# A nanobody against a Streptomyces nuclear transport factor 2 family protein

The target is a nuclear transport factor 2 family protein from Streptomyces, or possibly one domain of it.

Target sequence: MTVEDFSEVTLRRQRVANDAMYAGDPEPFMAMWSRSEDVSLFGAFGPCKTGWPALSEVFRWVGGRFSNGAMRTEFEVVHAGTELAYTVGYERGELSVDGGPVGPVAIRVTQMYRAEEGQWRLIHRHGDFAPVDESPGR

Starting nanobody, numbered sequentially along the chain: EVQLVESGGGQVETGGSLRLSCQASGSISSIIVMAWFRQRPGKEREFVATINTKSGKTTYGSSVKGRFTISRDNAKSTVYLQMNSLKPEDTAVYYCYAMTRDDDSWGQGTQVTVSS

Modelled complex:
């Protein structure tokens, strides 16, 4: 069974889906998810949920808050195995939340994908806003 | 299965305008979003614009925002890209793209050449 090319196909879909989400349309993003009970979210805007019904409610809610997004999806680590794949990176730029002023947003993002019926389906997203970097040298 | 056919490419001078069209056929009710991508010489394919086929919401790449407009004629299952104030940097093959839950569909591309 052949799975779609992770870097060429799946990550291109991810960029399209993210751009739509930050324009207030969660549907392309939601379409990338597995509909199973073992999906999970640690959301940058607060919700921590498992299972597709709960995740779908969160995505419609958070997506509805966004407008005027000028966001970039940046992948720092891209790894695809046979059955699992993951990315580590950033979603950052400028965004309006709840109709407020457009302002800078930077979210650190880890996503995991599972091979399901020839597709890479999202099964986990962890997003957060980075704390102040207290490390030496920066 | 969704098929996409682009048209409207060509050669124009800097400052000119072109309108690209993309007609979808096949399983068109399954389409979530249609988009335009472009591939400039020696570069990777890059995002230009999207439109949600039901809500009509649009997004734009930063290099084209304010100059390009994506739109849709629901009755014709056609998406348009109006390209104004064209620059030599806009020279590329432009691809129509459709996303469904289960797959992606691409057109064969249409060449846009902007001369200085």
């Amino acid at each position: 069974m052949t799975v779609e090319d992770f870097s060429e196909v799946t990550l291109r879909r991810q960029r399209v889906a993210n751009d739509a989400m930050y324009a207030g349309d969660p549907e392309p993003f939601m379409a990338m998810w597995s509909r199973s009970e073992d999906v999970s979210l640690f959301g940058a805007f607060g919700p921590c949920k498992t299972g597709w019904p709960a995740l779908s409610e969160v995505f419609r809610w958070v997506g509805g808050r966004f407008s005027n997004g000028a966001m970039r999806t940046e992948f720092e680590v891209v790894h695809a195995g046979t059955e699992l794949a993951y990315t580590v990176g950033y979603e950052r730029g400028e965004l309006s939340v709840d109709g407020g002023p457009v302002g800078p947003v930077a979210i650190r993002v880890t996503q995991m994908y599972r091979a399901e019926e020839g597709q890479w389906r999202l099964i986990h997203r962890h997003g957060d806003f980075a704390p102040v970097d207290e490390s030496p040298g920066r | 299965e969704v098929q996409l056919v682009e048209s409207g490419g060509g050669q124009v001078e800097t400052g000119g305008s072109l309108r690209l069209s993309c007609q979808a056929s096949g399983s068109i009710s399954s389409i979530i979003v249609m988009a335009w991508f472009r591939q400039r010489p020696g570069k990777e394919r890059e995002f230009v614009a999207t439109i949600n086929t039901k809500s009509g919401k649009t997004t734009y790449g930063s290099s084209v925002k304010g100059r390009f407009t994506i739109s849709r004629d629901n009755a014709k299952s056609t998406v348009y890209l109006q390209m104004n104030s064209l620059k030599p940097e806009d020279t590329a093959v432009y691809y129509c793209y459709a996303m469904t839950r289960d797959d992606d569909s691409w057109g064969q591309g249409t060449q846009v050449t902007v001369s200085s």

All structures and outcomes here are computed predictions, not laboratory measurements.

## CDR2 and the base of CDR3

Problem: Good or bad for binding: K to S at binder position 57, with Y to G at position 97?

Solution: Very bad, by prediction. In CDR2, K57 lies against the target's G24–D25 loop and hydrogen-bonds to the G24 backbone, while Y97 in CDR3 covers target V16. Neither small replacement keeps a steady contact, and the binder backbone at 100, 101 and 103 loses hydrogen bonds to target R13. Either substitution could be responsible. The starting design remains the reference, the best design so far.

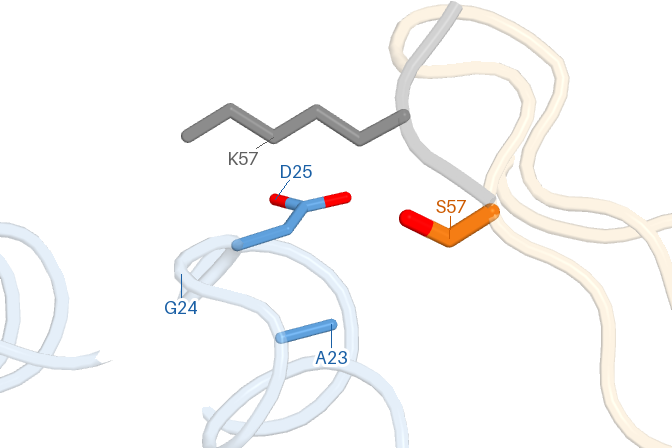
K to S at position 57 beside target A23, G24 and D25, with the old side chain gray, the new one orange and target residues blue. Each close-up shows one of several predicted models, with close polar atoms joined by dashes; the discussion ignores those that don't recur across predictions.

## Along CDR3

Problem: Could M to I at position 99, with D to Y at position 102, boost predicted affinity?

Solution: No, predicted binding falls sharply. In the reference, M99 rests on target R13 and P28, and D102 forms a salt bridge with target R121. The variant cannot be placed reliably on the target, so contacts cannot explain the loss. Both substitutions are dropped.

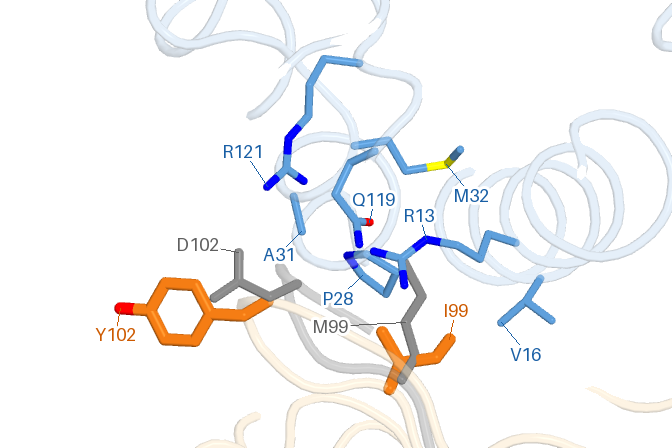
M to I at position 99 and D to Y at position 102, laid onto the earlier pose near target R13, P28, Q119 and R121.

Problem: Does D to S at position 102, by itself, strengthen or weaken the complex?

Solution: It does neither in the model. Serine keeps the backbone hydrogen bond to target Q119 but gives up the salt bridge to R121. Binder F47 also leaves target D19, and the backbone at 100 and 101 releases target R13. The level outcome suggests that the charge at 102 is dispensable. The reference is unchanged.

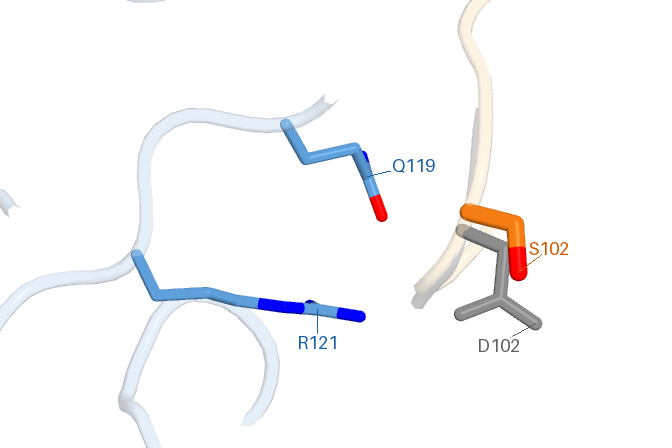
D to S at position 102, with target Q119 and R121.

Problem: Tighter or looser binding after R to D at position 101?

Solution: Predicted to be much looser. Binder R101 lies against target R35 and R121, so an acid might seem a better partner. But arginine also hydrogen-bonds to the target backbone at A31 and W33, whereas aspartate keeps only a backbone bond to R121. Reach and hydrogen-bond donors seem to outweigh charge matching, and R101 stays.

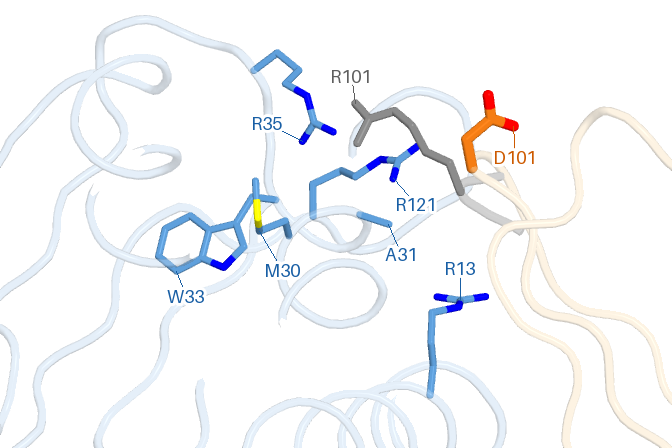
R to D at position 101 among target A31, W33, R35 and R121.

Problem: Good or bad for binding: M to F at position 99, with D to S at position 102?

Solution: Good, by prediction. F99 keeps methionine's contacts with target R13 and P28 and adds V16 and M32, a largely hydrophobic patch suited to an aromatic ring. S102 again holds target Q119 through its backbone, while binder V33, F47 and T59 lose contacts. Since serine alone changed little, phenylalanine probably supplies the gain. This variant becomes the reference.

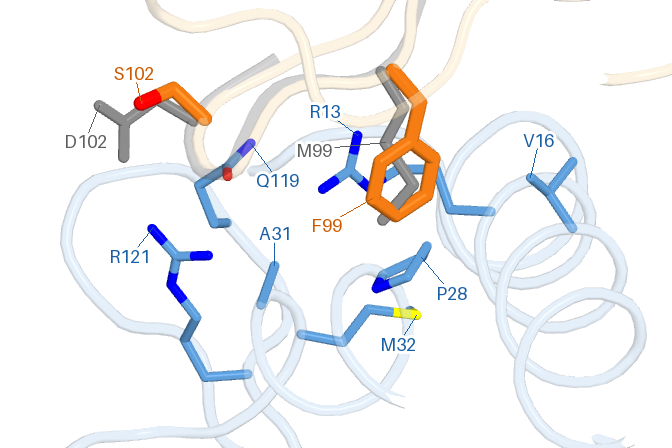
M to F at position 99 and D to S at position 102, with target R13, V16, P28, M32, Q119 and R121.

Problem: Could F to Y at position 99, with D to N at position 104, raise predicted affinity?

Solution: No, it is predicted to reduce binding greatly. The reference has F99 on the hydrophobic patch and D104 against target R13, but the variant has no trustworthy pose. A buried hydroxyl or the loss of an acid beside arginine could be costly, though the two cannot be separated. Neither substitution is kept.

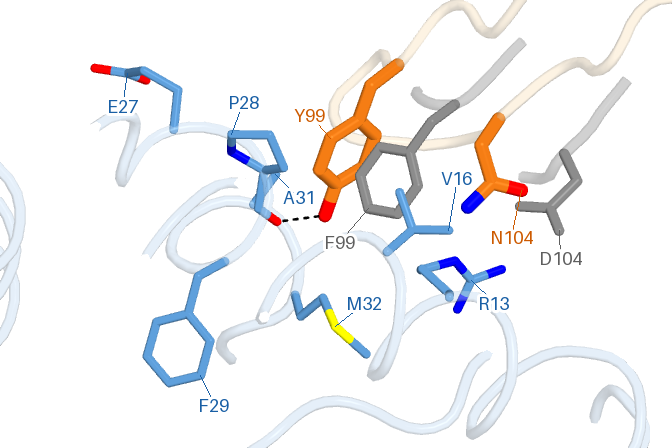
F to Y at position 99 and D to N at position 104, near target R13, V16, P28 and M32.

Problem: Does D to G at position 103 strengthen or weaken the complex?

Solution: It strengthens the modelled complex. Position 103 bonds to target R13 through its backbone both before and after, so that contact needs no side chain. Binder R101 and S102 lose backbone bonds to target R13 and Q119, respectively, leaving the gain unexplained by these contacts. Glycine may let the loop bend more comfortably. G103 joins the reference.

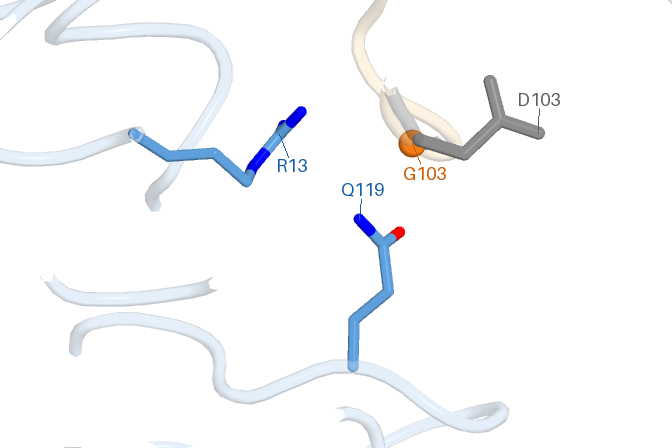
D to G at position 103, with target R13 and Q119.

Problem: Tighter or looser binding after R to I at position 101?

Solution: Looser, in the prediction. Isoleucine only grazes target R13, A31 and Q119, and cannot donate arginine's hydrogen bonds to A31 and W33. Binder D104 also loses a salt bridge to target R13. New contacts from binder F99 to target A17 and from S102 to Q119 apparently fall short of compensating. The reference stands.

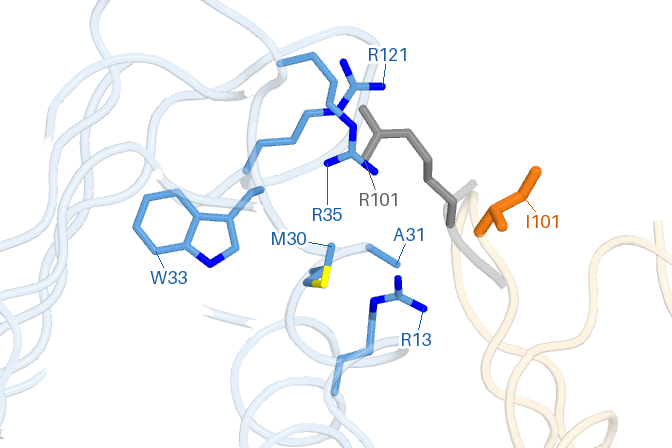
R to I at position 101 among target R13, A31, W33, R35 and R121.

## CDR1 and CDR2

Problem: Good or bad for binding: I to D at position 32, with T to S at position 59?

Solution: Predicted to be very bad. I32 in CDR1 leans on target E27 and P28, whereas aspartate merely brushes P28 and A31 and may be repelled by E27. In CDR2, serine loses threonine's contact with target D19. Binder N52 and K57 also let go of target E27 and G24, respectively. The blame cannot be divided, and both substitutions are discarded.

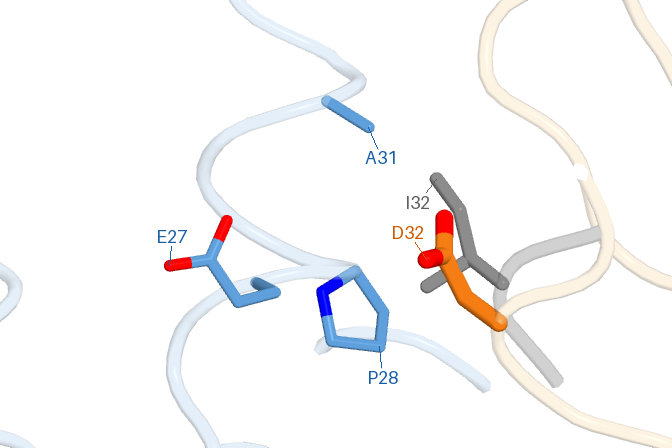
I to D at position 32, with target E27, P28 and A31.

Problem: Could T to N at position 50 boost predicted affinity?

Solution: No, it is predicted to reduce binding. This CDR2 position trades a faint contact with target V16 for one with D19. Although binder R101 gains contact with target A31, F37 leaves target V16, N52 loses its hydrogen bond to E27, and K57 slips off D25. The cost appears indirect, through disturbed neighbours. T50 stays.

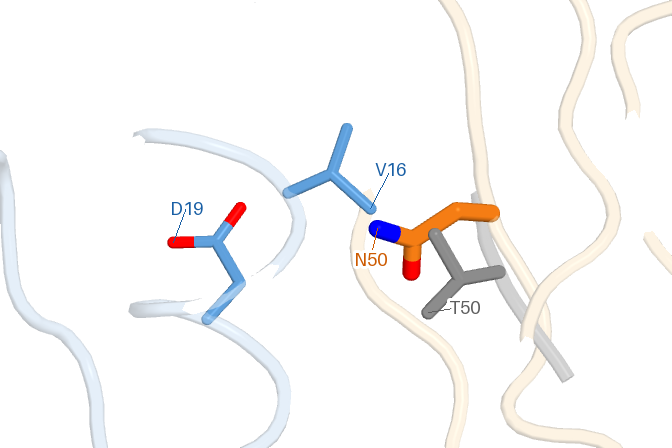
T to N at position 50, with target V16 and D19.

## Side chains of CDR3 and CDR2

Problem: Does F to P at position 99 strengthen or weaken the complex?

Solution: It greatly weakens the predicted complex. Proline touches only target R13, abandoning V16, P28 and M32. Hydrogen bonds from binder T100 to target R13 and from N52 to E27 also disappear. Proline is probably too small for the patch and may distort CDR3. F99 is retained.

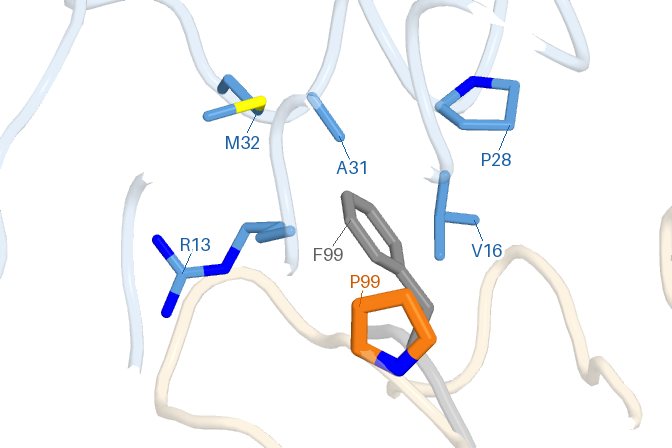
F to P at position 99, with target R13, V16, P28 and M32.

Problem: Tighter or looser binding after T to L at position 58?

Solution: Looser, as modelled. Threonine just skims target A23, and leucine finds no stable partner. Binder R101 gains contact with target A31, but N52 and K57 lose their holds on target E27 and D25, suggesting an unsettled CDR2. The reference keeps T58.

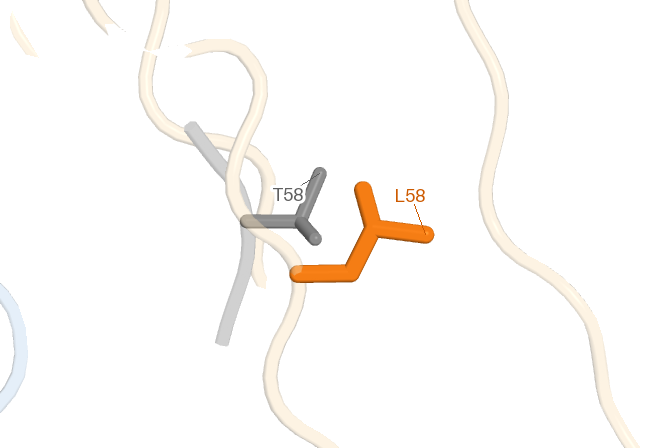
T to L at position 58, with no target residue close enough to be drawn.

Problem: Good or bad for binding: R to E at position 101?

Solution: Bad, by prediction. Glutamate is longer than aspartate, yet only lightly touches target R13, A31, Q119 and R121. Binder K57 and S102 regain hydrogen bonds to target G24 and Q119. Like the other replacements, however, glutamate lacks arginine's bonds to A31 and W33, the likely common cause. R101 remains.

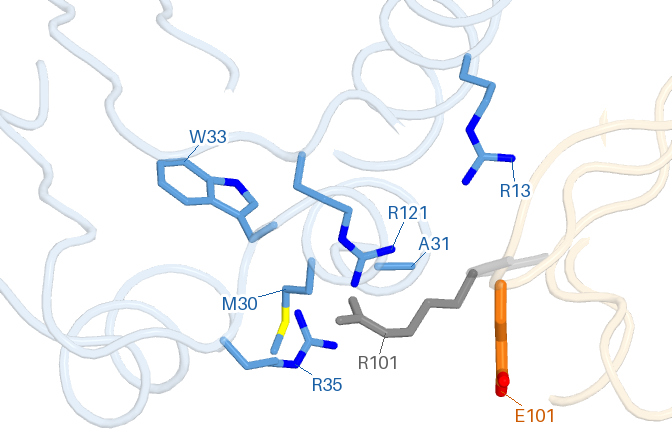
R to E at position 101 among target R13, A31, W33, R35 and R121.

Problem: Could F to D at position 99, with T to Y at position 100, improve predicted affinity?

Solution: No, expected binding drops steeply. The reference uses F99 on the hydrophobic patch and the T100 backbone on target R13, while the variant has no dependable placement. A charge on that patch is plausibly costly, but the bulky tyrosine may contribute too. Neither is carried forward.

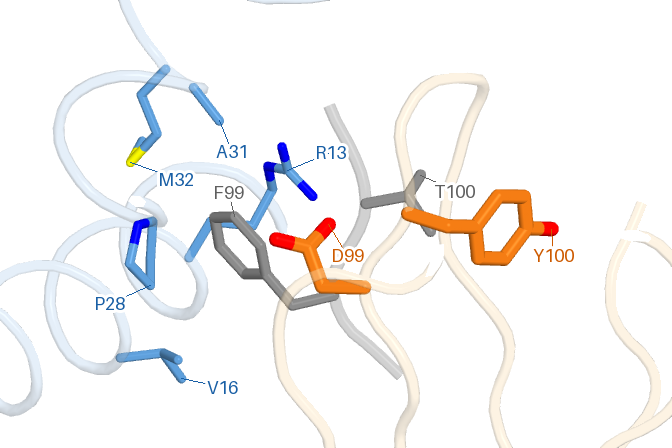
F to D at position 99 and T to Y at position 100, laid onto the earlier pose near target R13, V16, P28 and M32.

Problem: Does K to I at position 57 strengthen or weaken the complex?

Solution: It strengthens it, by prediction. In the reference, lysine lies on target G24 and D25 without its initial hydrogen bond. Isoleucine contacts A23 and D25 instead, although binder F37 loses target V16. A compact hydrophobic side chain seems to suit this loop better than a flexible charged one. I57 enters the reference.

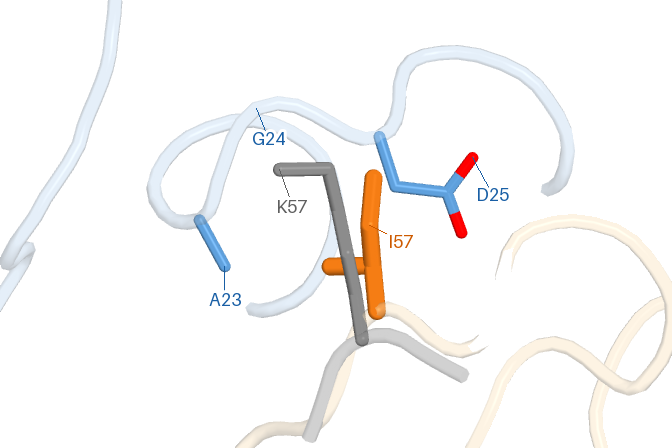
K to I at position 57, with target A23, G24 and D25.

## The whole interface

The best design carries I57, F99, S102 and G103. It has a confidently modelled interface and is predicted to bind far better than the starting nanobody.

Final sequence: EVQLVESGGGQVETGGSLRLSCQASGSISSIIVMAWFRQRPGKEREFVATINTKSGITTYGSSVKGRFTISRDNAKSTVYLQMNSLKPEDTAVYYCYAFTRSGDSWGQGTQVTVSS

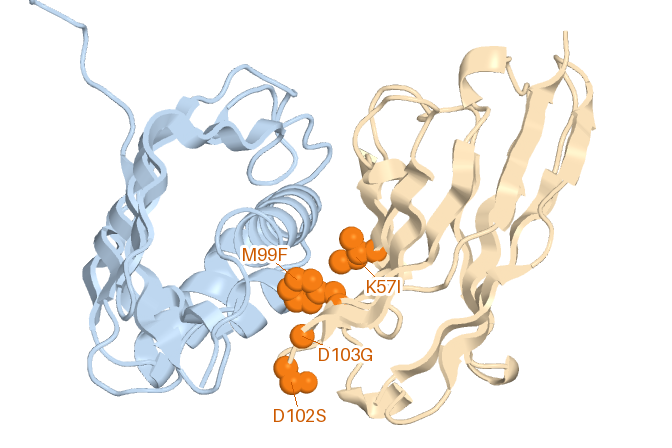
The final complex, with the target pale blue, the binder pale orange and the side chains that differ from the start as orange spheres.

The predictions favor a binder anchored by CDR3. They favor phenylalanine at 99, covering target R13, V16, P28 and M32, and arginine at 101, bonding to the target backbone at A31 and W33 despite nearby positive charges. Target R13 is also held by the binder's T100 backbone and acidic D104. Serine suffices at 102, and glycine is preferred to aspartate at 103.

Around this core, the favored design places hydrophobic I32 on target E27 and P28, hydrophobic I57 on A23 and D25, and polar N52 within hydrogen-bonding reach of D25 and E27. Binder T59 rests on target D19, and framework F37 and W106 lie against target R12.

The predictions argue against proline at 99, acids or isoleucine at 101, asparagine at 50 and leucine at 58. Aspartate at 32, glycine at 97, and isoleucine, tyrosine or aspartate at 99 also merit caution, though each fared poorly only alongside another substitution.